# Designing a minibinder against a GFA family protein

The target is a GFA family protein from Alphaproteobacteria.

Target sequence: MNRTAQCLCGGLRAIVSAPPQGVTICHCRDCQRRSGVPLTCNAFFRTADVRLEGAHRVYVRDGQEGRKVRHHFCPDCGTTVFSQGEKFPGLCMVVVGAFADPDFPAPTASVFEETMHRWVLLPPGIEHYAQGRAAGALKPKPA

Starting binder: SELKELAKNADPEFRKSFDEFVEKQLGGKDAEELYEDPSKDEQFEKLHDAFLKENGPKFIPDMAGQ

The predicted pose of the binder on its target:
Amino acid sequence: MNRTAQCLCGGLRAIVSAPPQGVTICHCRDCQRRSGVPLTCNAFFRTADVRLEGAHRVYVRDGQEGRKVRHHFCPDCGTTVFSQGEKFPGLCMVVVGAFADPDFPAPTASVFEETMHRWVLLPPGIEHYAQGRAAGALKPKPA
Amino acid sequence: SELKELAKNADPEFRKSFDEFVEKQLGGKDAEELYEDPSKDEQFEKLHDAFLKENGPKFIPDMAGQ
């Protein structure tokens, strides 16, 4: 099944040839600042299953532990569509909003809840993390 | 290869999981040879692809924190 994500103007597209390996909600400050919204929804794919088309620029930033993260955005409208980092080679991220499809697979995890806005309510039955799983932050204890 | 170089600097748990996957697939330990021997590049990529198909989902919660 092929889906297409695009920037606002359509000049940058990410064509995915497989279902996402996972979908998360992220509340980290970097995601908030990058997107301009209080949380993001991100879909993860094998990089081999994603083809980028159209002009883009890359913003490279420092991630955790000296690793780089690359954000691909449209030079005309500024929308970031595709990202990849060095921490998990062969995996990449496409922002769910760029598909603009209300039937896109729902998130199964919510990460970096330590910076979640207090008014946010999330779907029932998903996993919750203060940070990420591998960073020593596990699912929060029940209240 | 570029994938090999990225894999050497991957998250420690991710790399450990891949090395364990390789040991199971090859019937023993040989992950270091896969990393260092250029004649093994194609085999490395195939094993890495298989690893991601089987194990990629468990790392997804940690990708947002990159």

Every effect below comes from comparing modelled complexes, so structures and outcomes alike are computed rather than measured.

## Round 1: D11S/K58D/P61G/D62F

What do these four changes do to the starting design?

Prediction: Binding is much weaker, and no reliable pose emerges. The original residues touch the target's Lys87, Phe88, Tyr129, Arg133 and Ala134, so several footholds may fail together. The starting design remains the current lead.

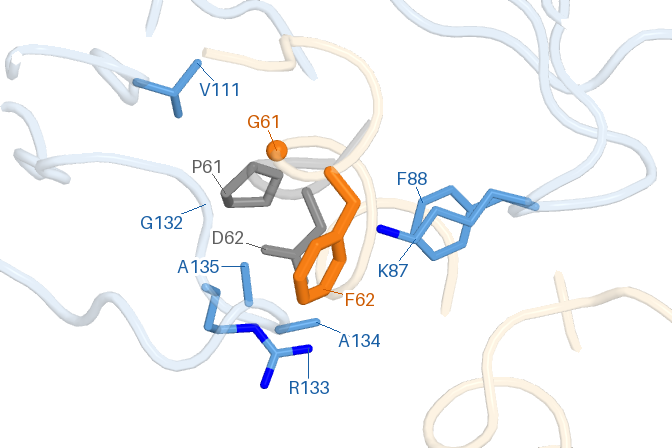
D62F and P61G on the earlier pose near target Phe88 and Arg133, with old side chains gray, new ones orange and target residues blue. Here and below, any dashes link polar atoms that lie close in one sampled model; only those that persist from model to model count as bonds in the text.

## Round 2: A7F

How does a phenylalanine fare here in helix 1?

Prediction: The variant binds more tightly and becomes the current lead. Alanine only grazes the target's Pro89, whereas phenylalanine rests against it, a favorable pairing of rings. Binder Asn9 also gains a hydrogen bond to target Glu86, while binder Glu13 loses its salt bridge to target Arg133.

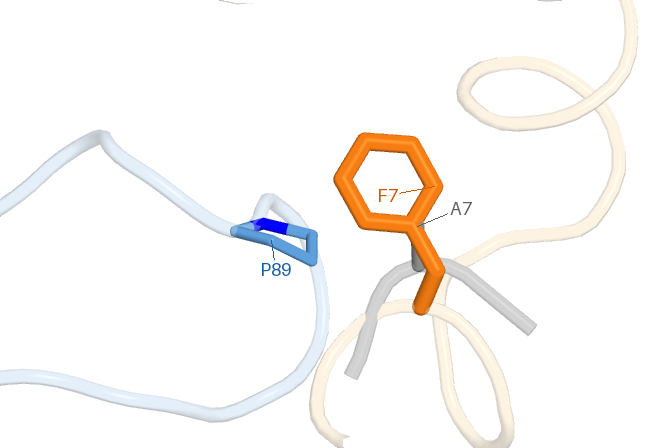
A7F beside target Pro89.

## Round 3: L6Q/D11P/F14V/G65S

What follows from changing two helix and two loop positions?

Prediction: Binding is greatly reduced. Binder Pro11, lacking an amide hydrogen, loses the backbone hydrogen bond to target Lys87, and the smaller Val14 no longer reaches target Pro89. These losses may outweigh new hydrogen bonds from binder Gln6 and Ser65 to target Gly90 and Lys87, respectively.

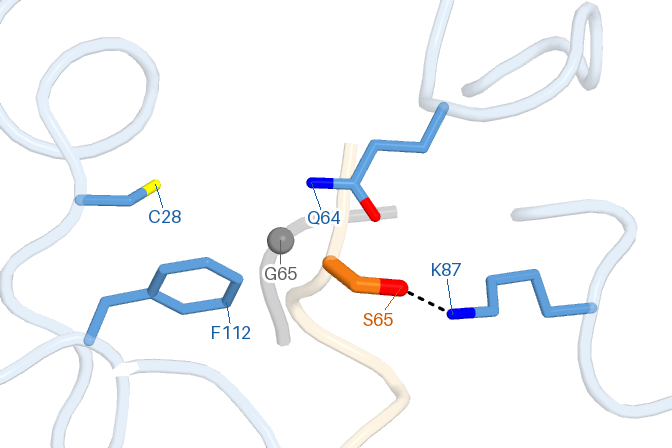
G65S near target Gln64, Lys87 and Phe112.

## Round 4: F7V/A10V/F14D/I60V

How do three valines and an aspartate compare with the current lead?

Prediction: They underperform badly in silico, with no dependable pose. The replaced residues cover the target's Phe88, Pro89 and Phe44. Shrinking or charging these nonpolar contacts is plausibly costly, though no single change can be blamed.

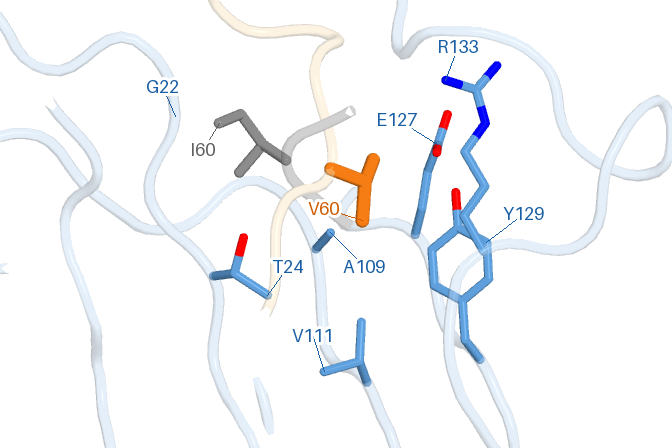
I60V near target Gly22, Thr24 and Tyr129.

## Round 5: G56Y

What happens when a helix 4 glycine becomes tyrosine?

Prediction: This change is expected to hurt considerably. Glycine just brushes the target's Gln21 and Leu91. Tyrosine presses against target Gln21 and Gly22, while binder Ile60 loses Gln21, suggesting that the ring crowds an existing contact.

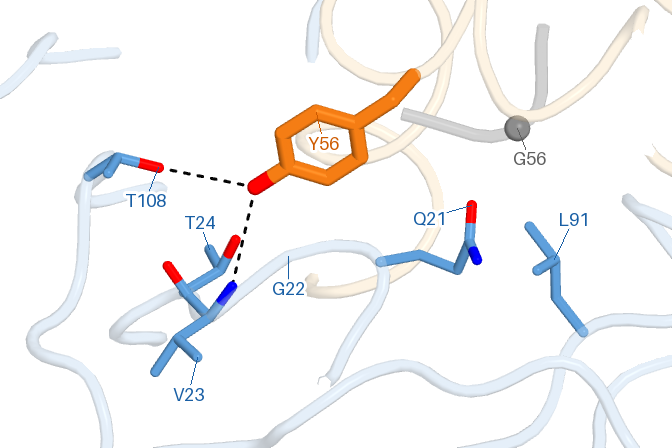
G56Y near target Gln21, Gly22 and Leu91.

## Round 6: A10F/I60E/D62G/Q66F

What is the effect of two new rings, a glutamate and a glycine?

Prediction: Binding is far weaker, and the pose is uncertain. Among the possible causes, binder Glu60 puts charge where isoleucine meets target Phe44, and Gly62 removes a side chain that hydrogen-bonds to the backbone of target Arg133 and Ala134.

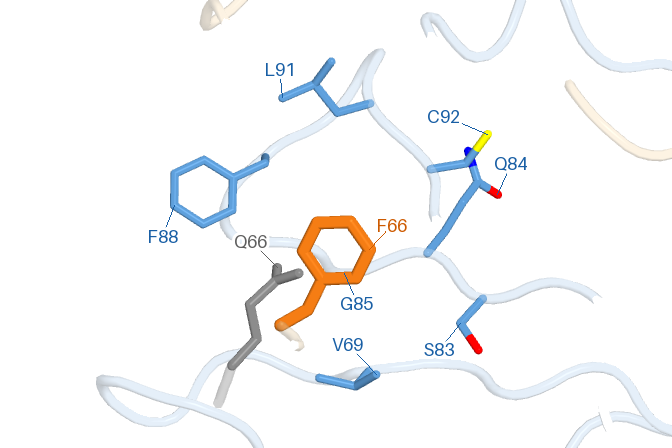
Q66F near target Val69, Gln84 and Phe88.

## Round 7: D11Q

How does glutamine compare with aspartate in this loop?

Prediction: The variant binds more weakly. Both residues form a backbone hydrogen bond with target Lys87 and lie against Lys87 and Phe88, so the contacts do not explain the drop. Losing negative charge near the lysine is one possibility.

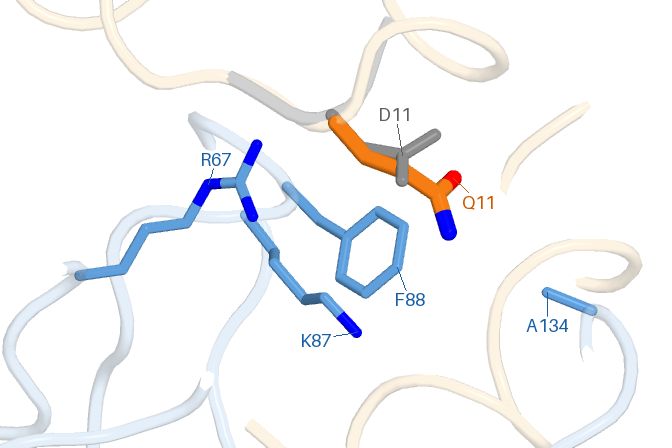
D11Q near target Lys87 and Phe88.

## Round 8: D11E/K53M/F59V/A64W

What comes of this mix of larger and smaller side chains?

Prediction: Binding is sharply reduced, and the pose shifts. Binder Glu11 and Met53 keep their partners, but Val59 loses target Phe88. Binder Trp64 leaves target Cys26 and Val111 for a broad patch including Phe44, Val69 and Met93, which apparently does not compensate.

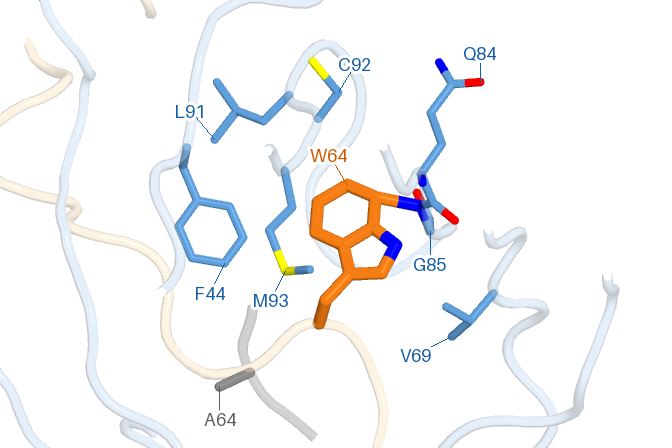
A64W near target Phe44, Val69 and Met93.

## Round 9: A10E

How does an acid fare in place of this loop alanine?

Prediction: It underperforms in silico. Glutamate keeps alanine's backbone hydrogen bond to target Arg67 and its contact with Pro89, leaving the cause unclear. A long, charged side chain may simply suit the spot less well.

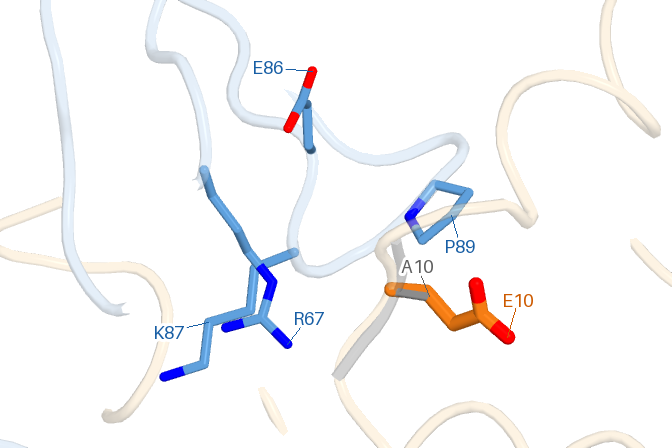
A10E near target Arg67, Glu86 and Pro89.

## Round 10: F59D

What does exchanging a helix 4 ring for a charge do?

Prediction: The design binds much more weakly. Aspartate forms a salt bridge with target Arg133 but gives up the aromatic contact with Phe88, and neighboring binder Ile60 loses target Gln21 and Phe44. Nonpolar packing seems to matter more here than the charge pair.

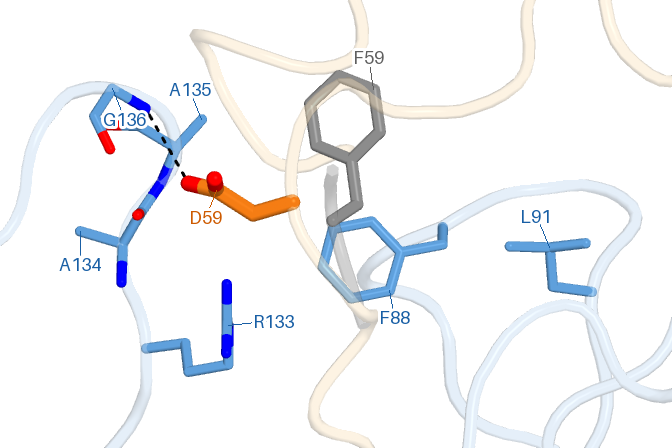
F59D near target Phe88, Leu91 and Arg133.

## Round 11: L6I/K53E/F59M/D62E

Where do these four changes leave the design?

Prediction: Binding is much weaker, in an altered pose. Binder Ile6 keeps target Pro89, while Glu53 and Glu62 form salt bridges with target Arg46 and Lys87, respectively. However, binder Met59 loses target Phe88, and binder Asp49 loses its bridge to Arg46, either of which may contribute.

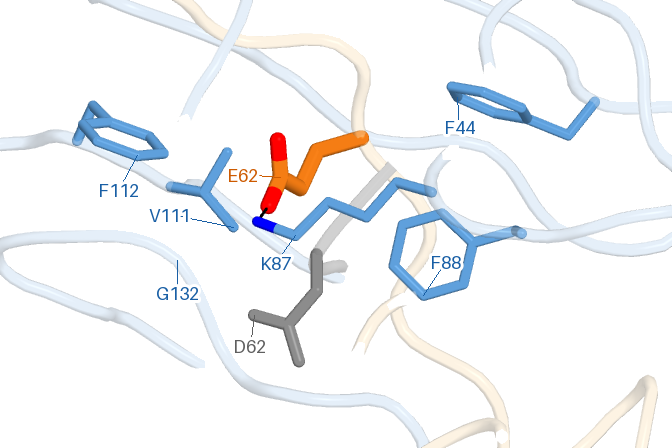
D62E near target Lys87 and Val111, with the old binder laid onto the new pose.

## Round 12: A10W

What happens with tryptophan at position 10?

Prediction: The change is expected to hurt. Tryptophan still touches target Pro89, but the backbone hydrogen bond to Arg67 disappears, and binder Leu6 and Phe7 lose Pro89. Its bulk probably pushes helix 1 away.

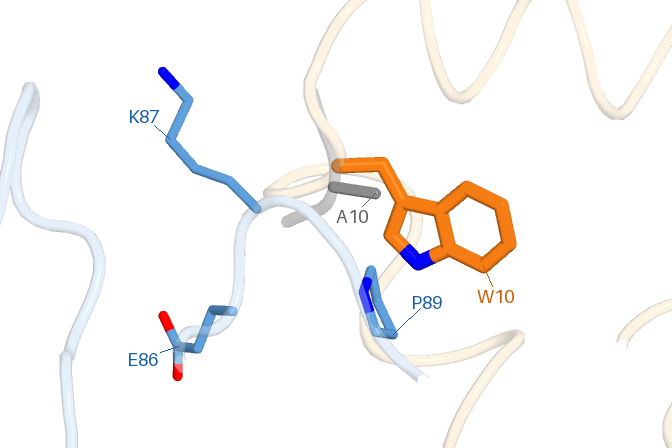
A10W near target Glu86, Lys87 and Pro89.

## Round 13: L6F/F7W/D49N/F59L

How do larger helix 1 residues combine with two helix 4 changes?

Prediction: Binding falls steeply, with no trustworthy pose. The bigger rings may crowd target Pro89, binder Asn49 lacks the charge for a salt bridge to target Arg46, and Leu59 removes the ring beside target Phe88. Their effects cannot be separated.

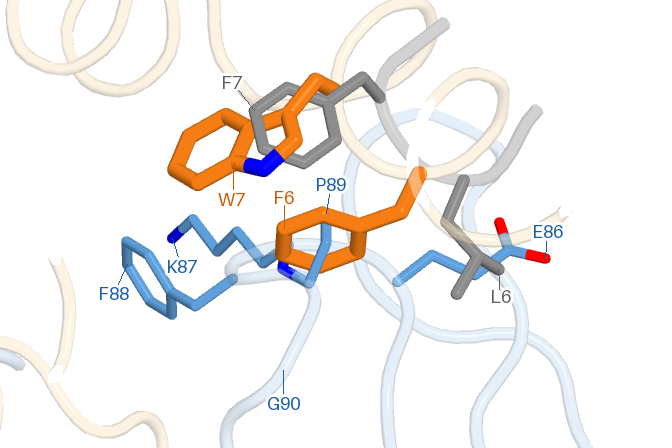
L6F and F7W on the earlier pose near target Phe88 and Pro89.

## Round 14: L52M/K53D/P57H/Q66H

What do methionine, aspartate and two histidines bring?

Prediction: The variant binds more weakly. Binder Asp53 turns a like-charge encounter with target Arg46 into a salt bridge. Against that, binder Met52 loses target Gly90, His57 only skims target Gln21, and His66 loses target Gly85 and Lys87, losses that may add up.

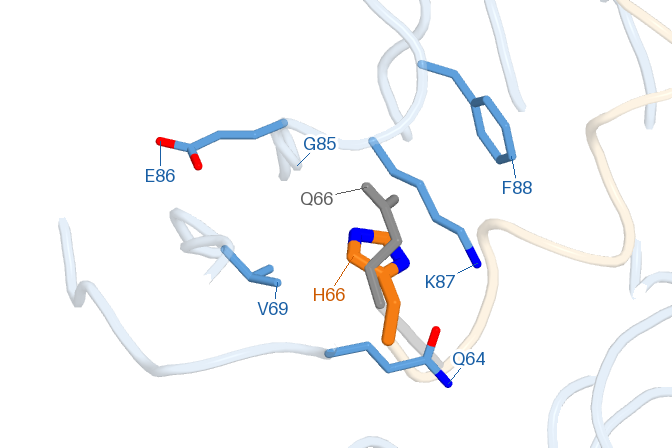
Q66H near target Gln64, Gly85 and Lys87.

## Round 15: L6M/H48Y/M63I/Q66I

How do methionine, tyrosine and two isoleucines fare together?

Prediction: Binding is improved, and this variant becomes the current lead. Binder Met6 keeps target Pro89, and Tyr48 adds packing there while retaining histidine's hydrogen bond to the proline backbone, although Phe7 loses this contact. Binder Ile63 holds target Phe44 and Phe88 but releases Leu91 and Cys92.

Binder Ile66 trades target Gln64, Gly85 and Lys87 for Phe44, Val69, Ser83 and Gln84, a partly nonpolar patch suited to isoleucine, and its backbone hydrogen-bonds to target Arg34. Binder Asp11 also gains a salt bridge to target Lys87. The credit belongs to the whole set.

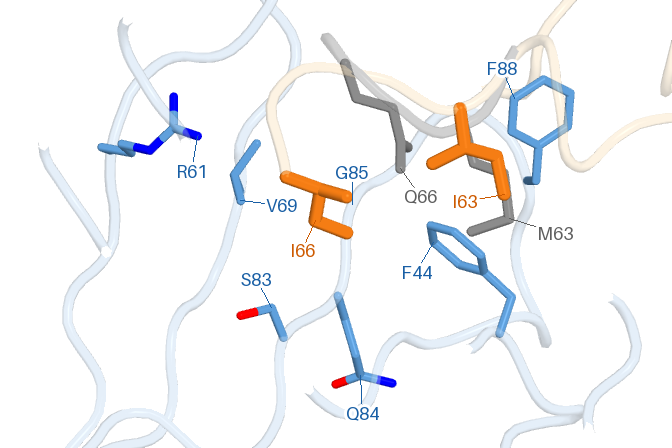
Q66I and M63I near target Phe44, Val69 and Phe88, with the old binder laid onto the new pose.

## Round 16: A10G

What does removing alanine's methyl group do?

Prediction: Binding is weaker. Glycine keeps the backbone hydrogen bond to target Arg67 but loses Pro89, and binder Asp11 loses its bridge to target Lys87. Since glutamate and tryptophan also underperform, alanine's compact side chain seems the best fit among those tried.

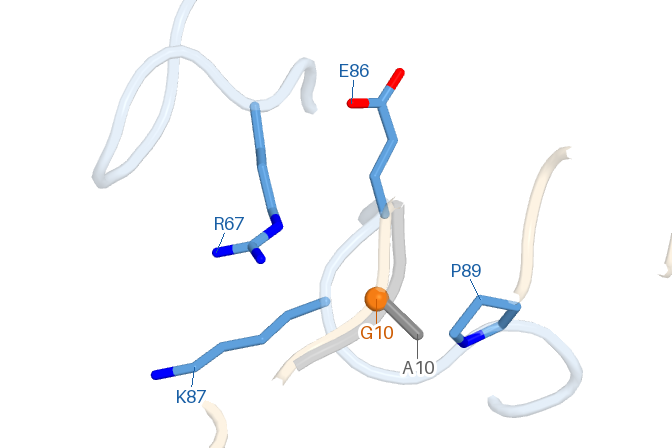
A10G near target Arg67, Lys87 and Pro89.

## Round 17: D62E

What is the effect of lengthening this helix 4 acid?

Prediction: Binding is essentially unchanged, and the current lead stays. Glutamate still lies against target Phe88 and Arg133 but lacks aspartate's salt bridge to Arg133, suggesting that the bridge contributes little.

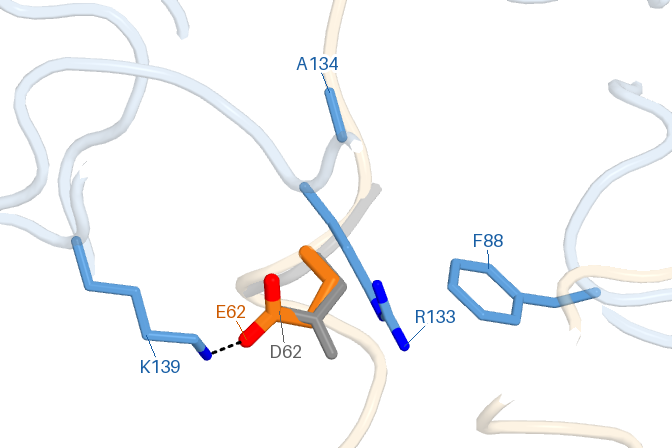
D62E near target Phe88 and Arg133.

## Round 18: D11I/P61H/D62L/I66M

How does the design respond to replacing two acids, a proline and an isoleucine?

Prediction: It binds far more weakly. Binder His61 keeps target Tyr129, but Ile11 and Leu62 cannot form salt bridges with target Lys87 and Arg133. Binder Met66 reaches target Met93 yet loses Phe44 and Ser83. Lost charge and altered packing may both matter.

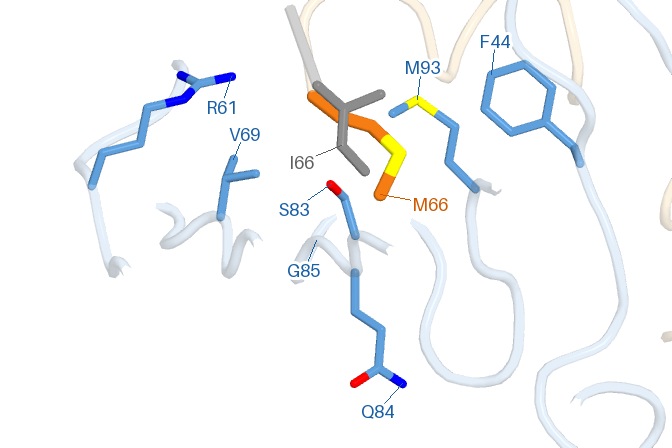
I66M near target Phe44, Val69 and Met93.

## Round 19: Y48F/K53R/F59M/I60V

What do four conservative changes in helix 4 do?

Prediction: Binding is greatly reduced, and the pose moves. Binder Phe48 lacks the hydroxyl for hydrogen bonding to target Pro89, and Arg53 remains a positive charge beside target Arg46. Binder Met59 loses target Phe88, while Val60 leaves target Gln21, Gly22 and Phe44 for Ala109, Tyr129 and Arg133. Helix 4 may depend on precise side-chain shapes.

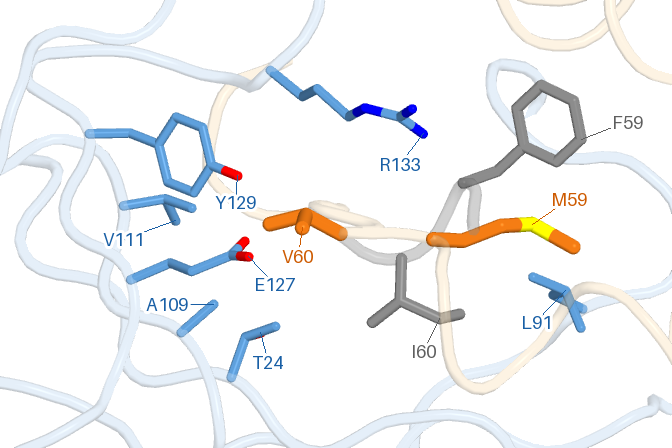
I60V and F59M near target Leu91, Ala109 and Tyr129.

## The resulting design

The best design comes from round 15 and carries L6M/A7F/H48Y/M63I/Q66I. It is predicted to bind much more tightly than the starting design, with a confidently modelled interface.

Final sequence: SELKEMFKNADPEFRKSFDEFVEKQLGGKDAEELYEDPSKDEQFEKLYDAFLKENGPKFIPDIAGI

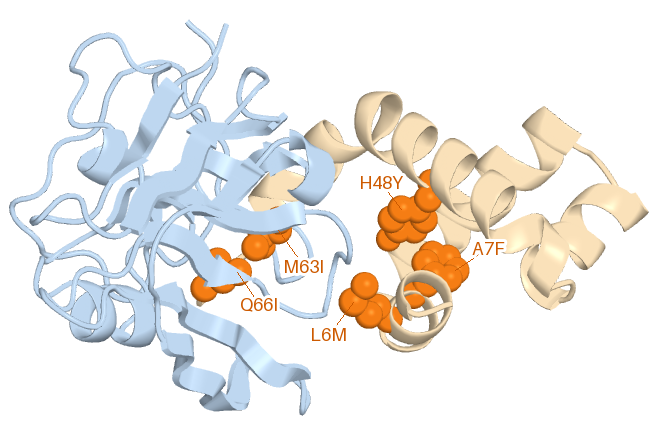
The final complex, with the target pale blue, the binder pale orange and side chains that differ from the start as orange spheres.

## What this target wants

The predictions favor nonpolar cover for the target's Phe88 and Pro89, supplied by binder Met6, Ala10, Phe14, Tyr48, Phe59 and Ile63. Every variant replacing Phe59 does much worse, though only aspartate is tried alone. Binder Phe7 helps on introduction but lacks a steady target contact in the final model. Isoleucines at binder positions 60, 63 and 66 meet target Phe44, and Leu52 covers target Leu91.

Around this core, the favored design keeps binder Asp11 by target Lys87, Asp49 by target Arg46, and an acid at binder position 62, where either length serves. Backbone hydrogen bonds from binder Asn9 and Ala10 to target Arg67, and from Asp11 to target Lys87, help position that loop.

Within the binder, the predictions argue for keeping alanine at position 10, avoiding bulk at 56 and preserving the charge at 11. They also warn against giving up established nonpolar packing to gain a salt bridge.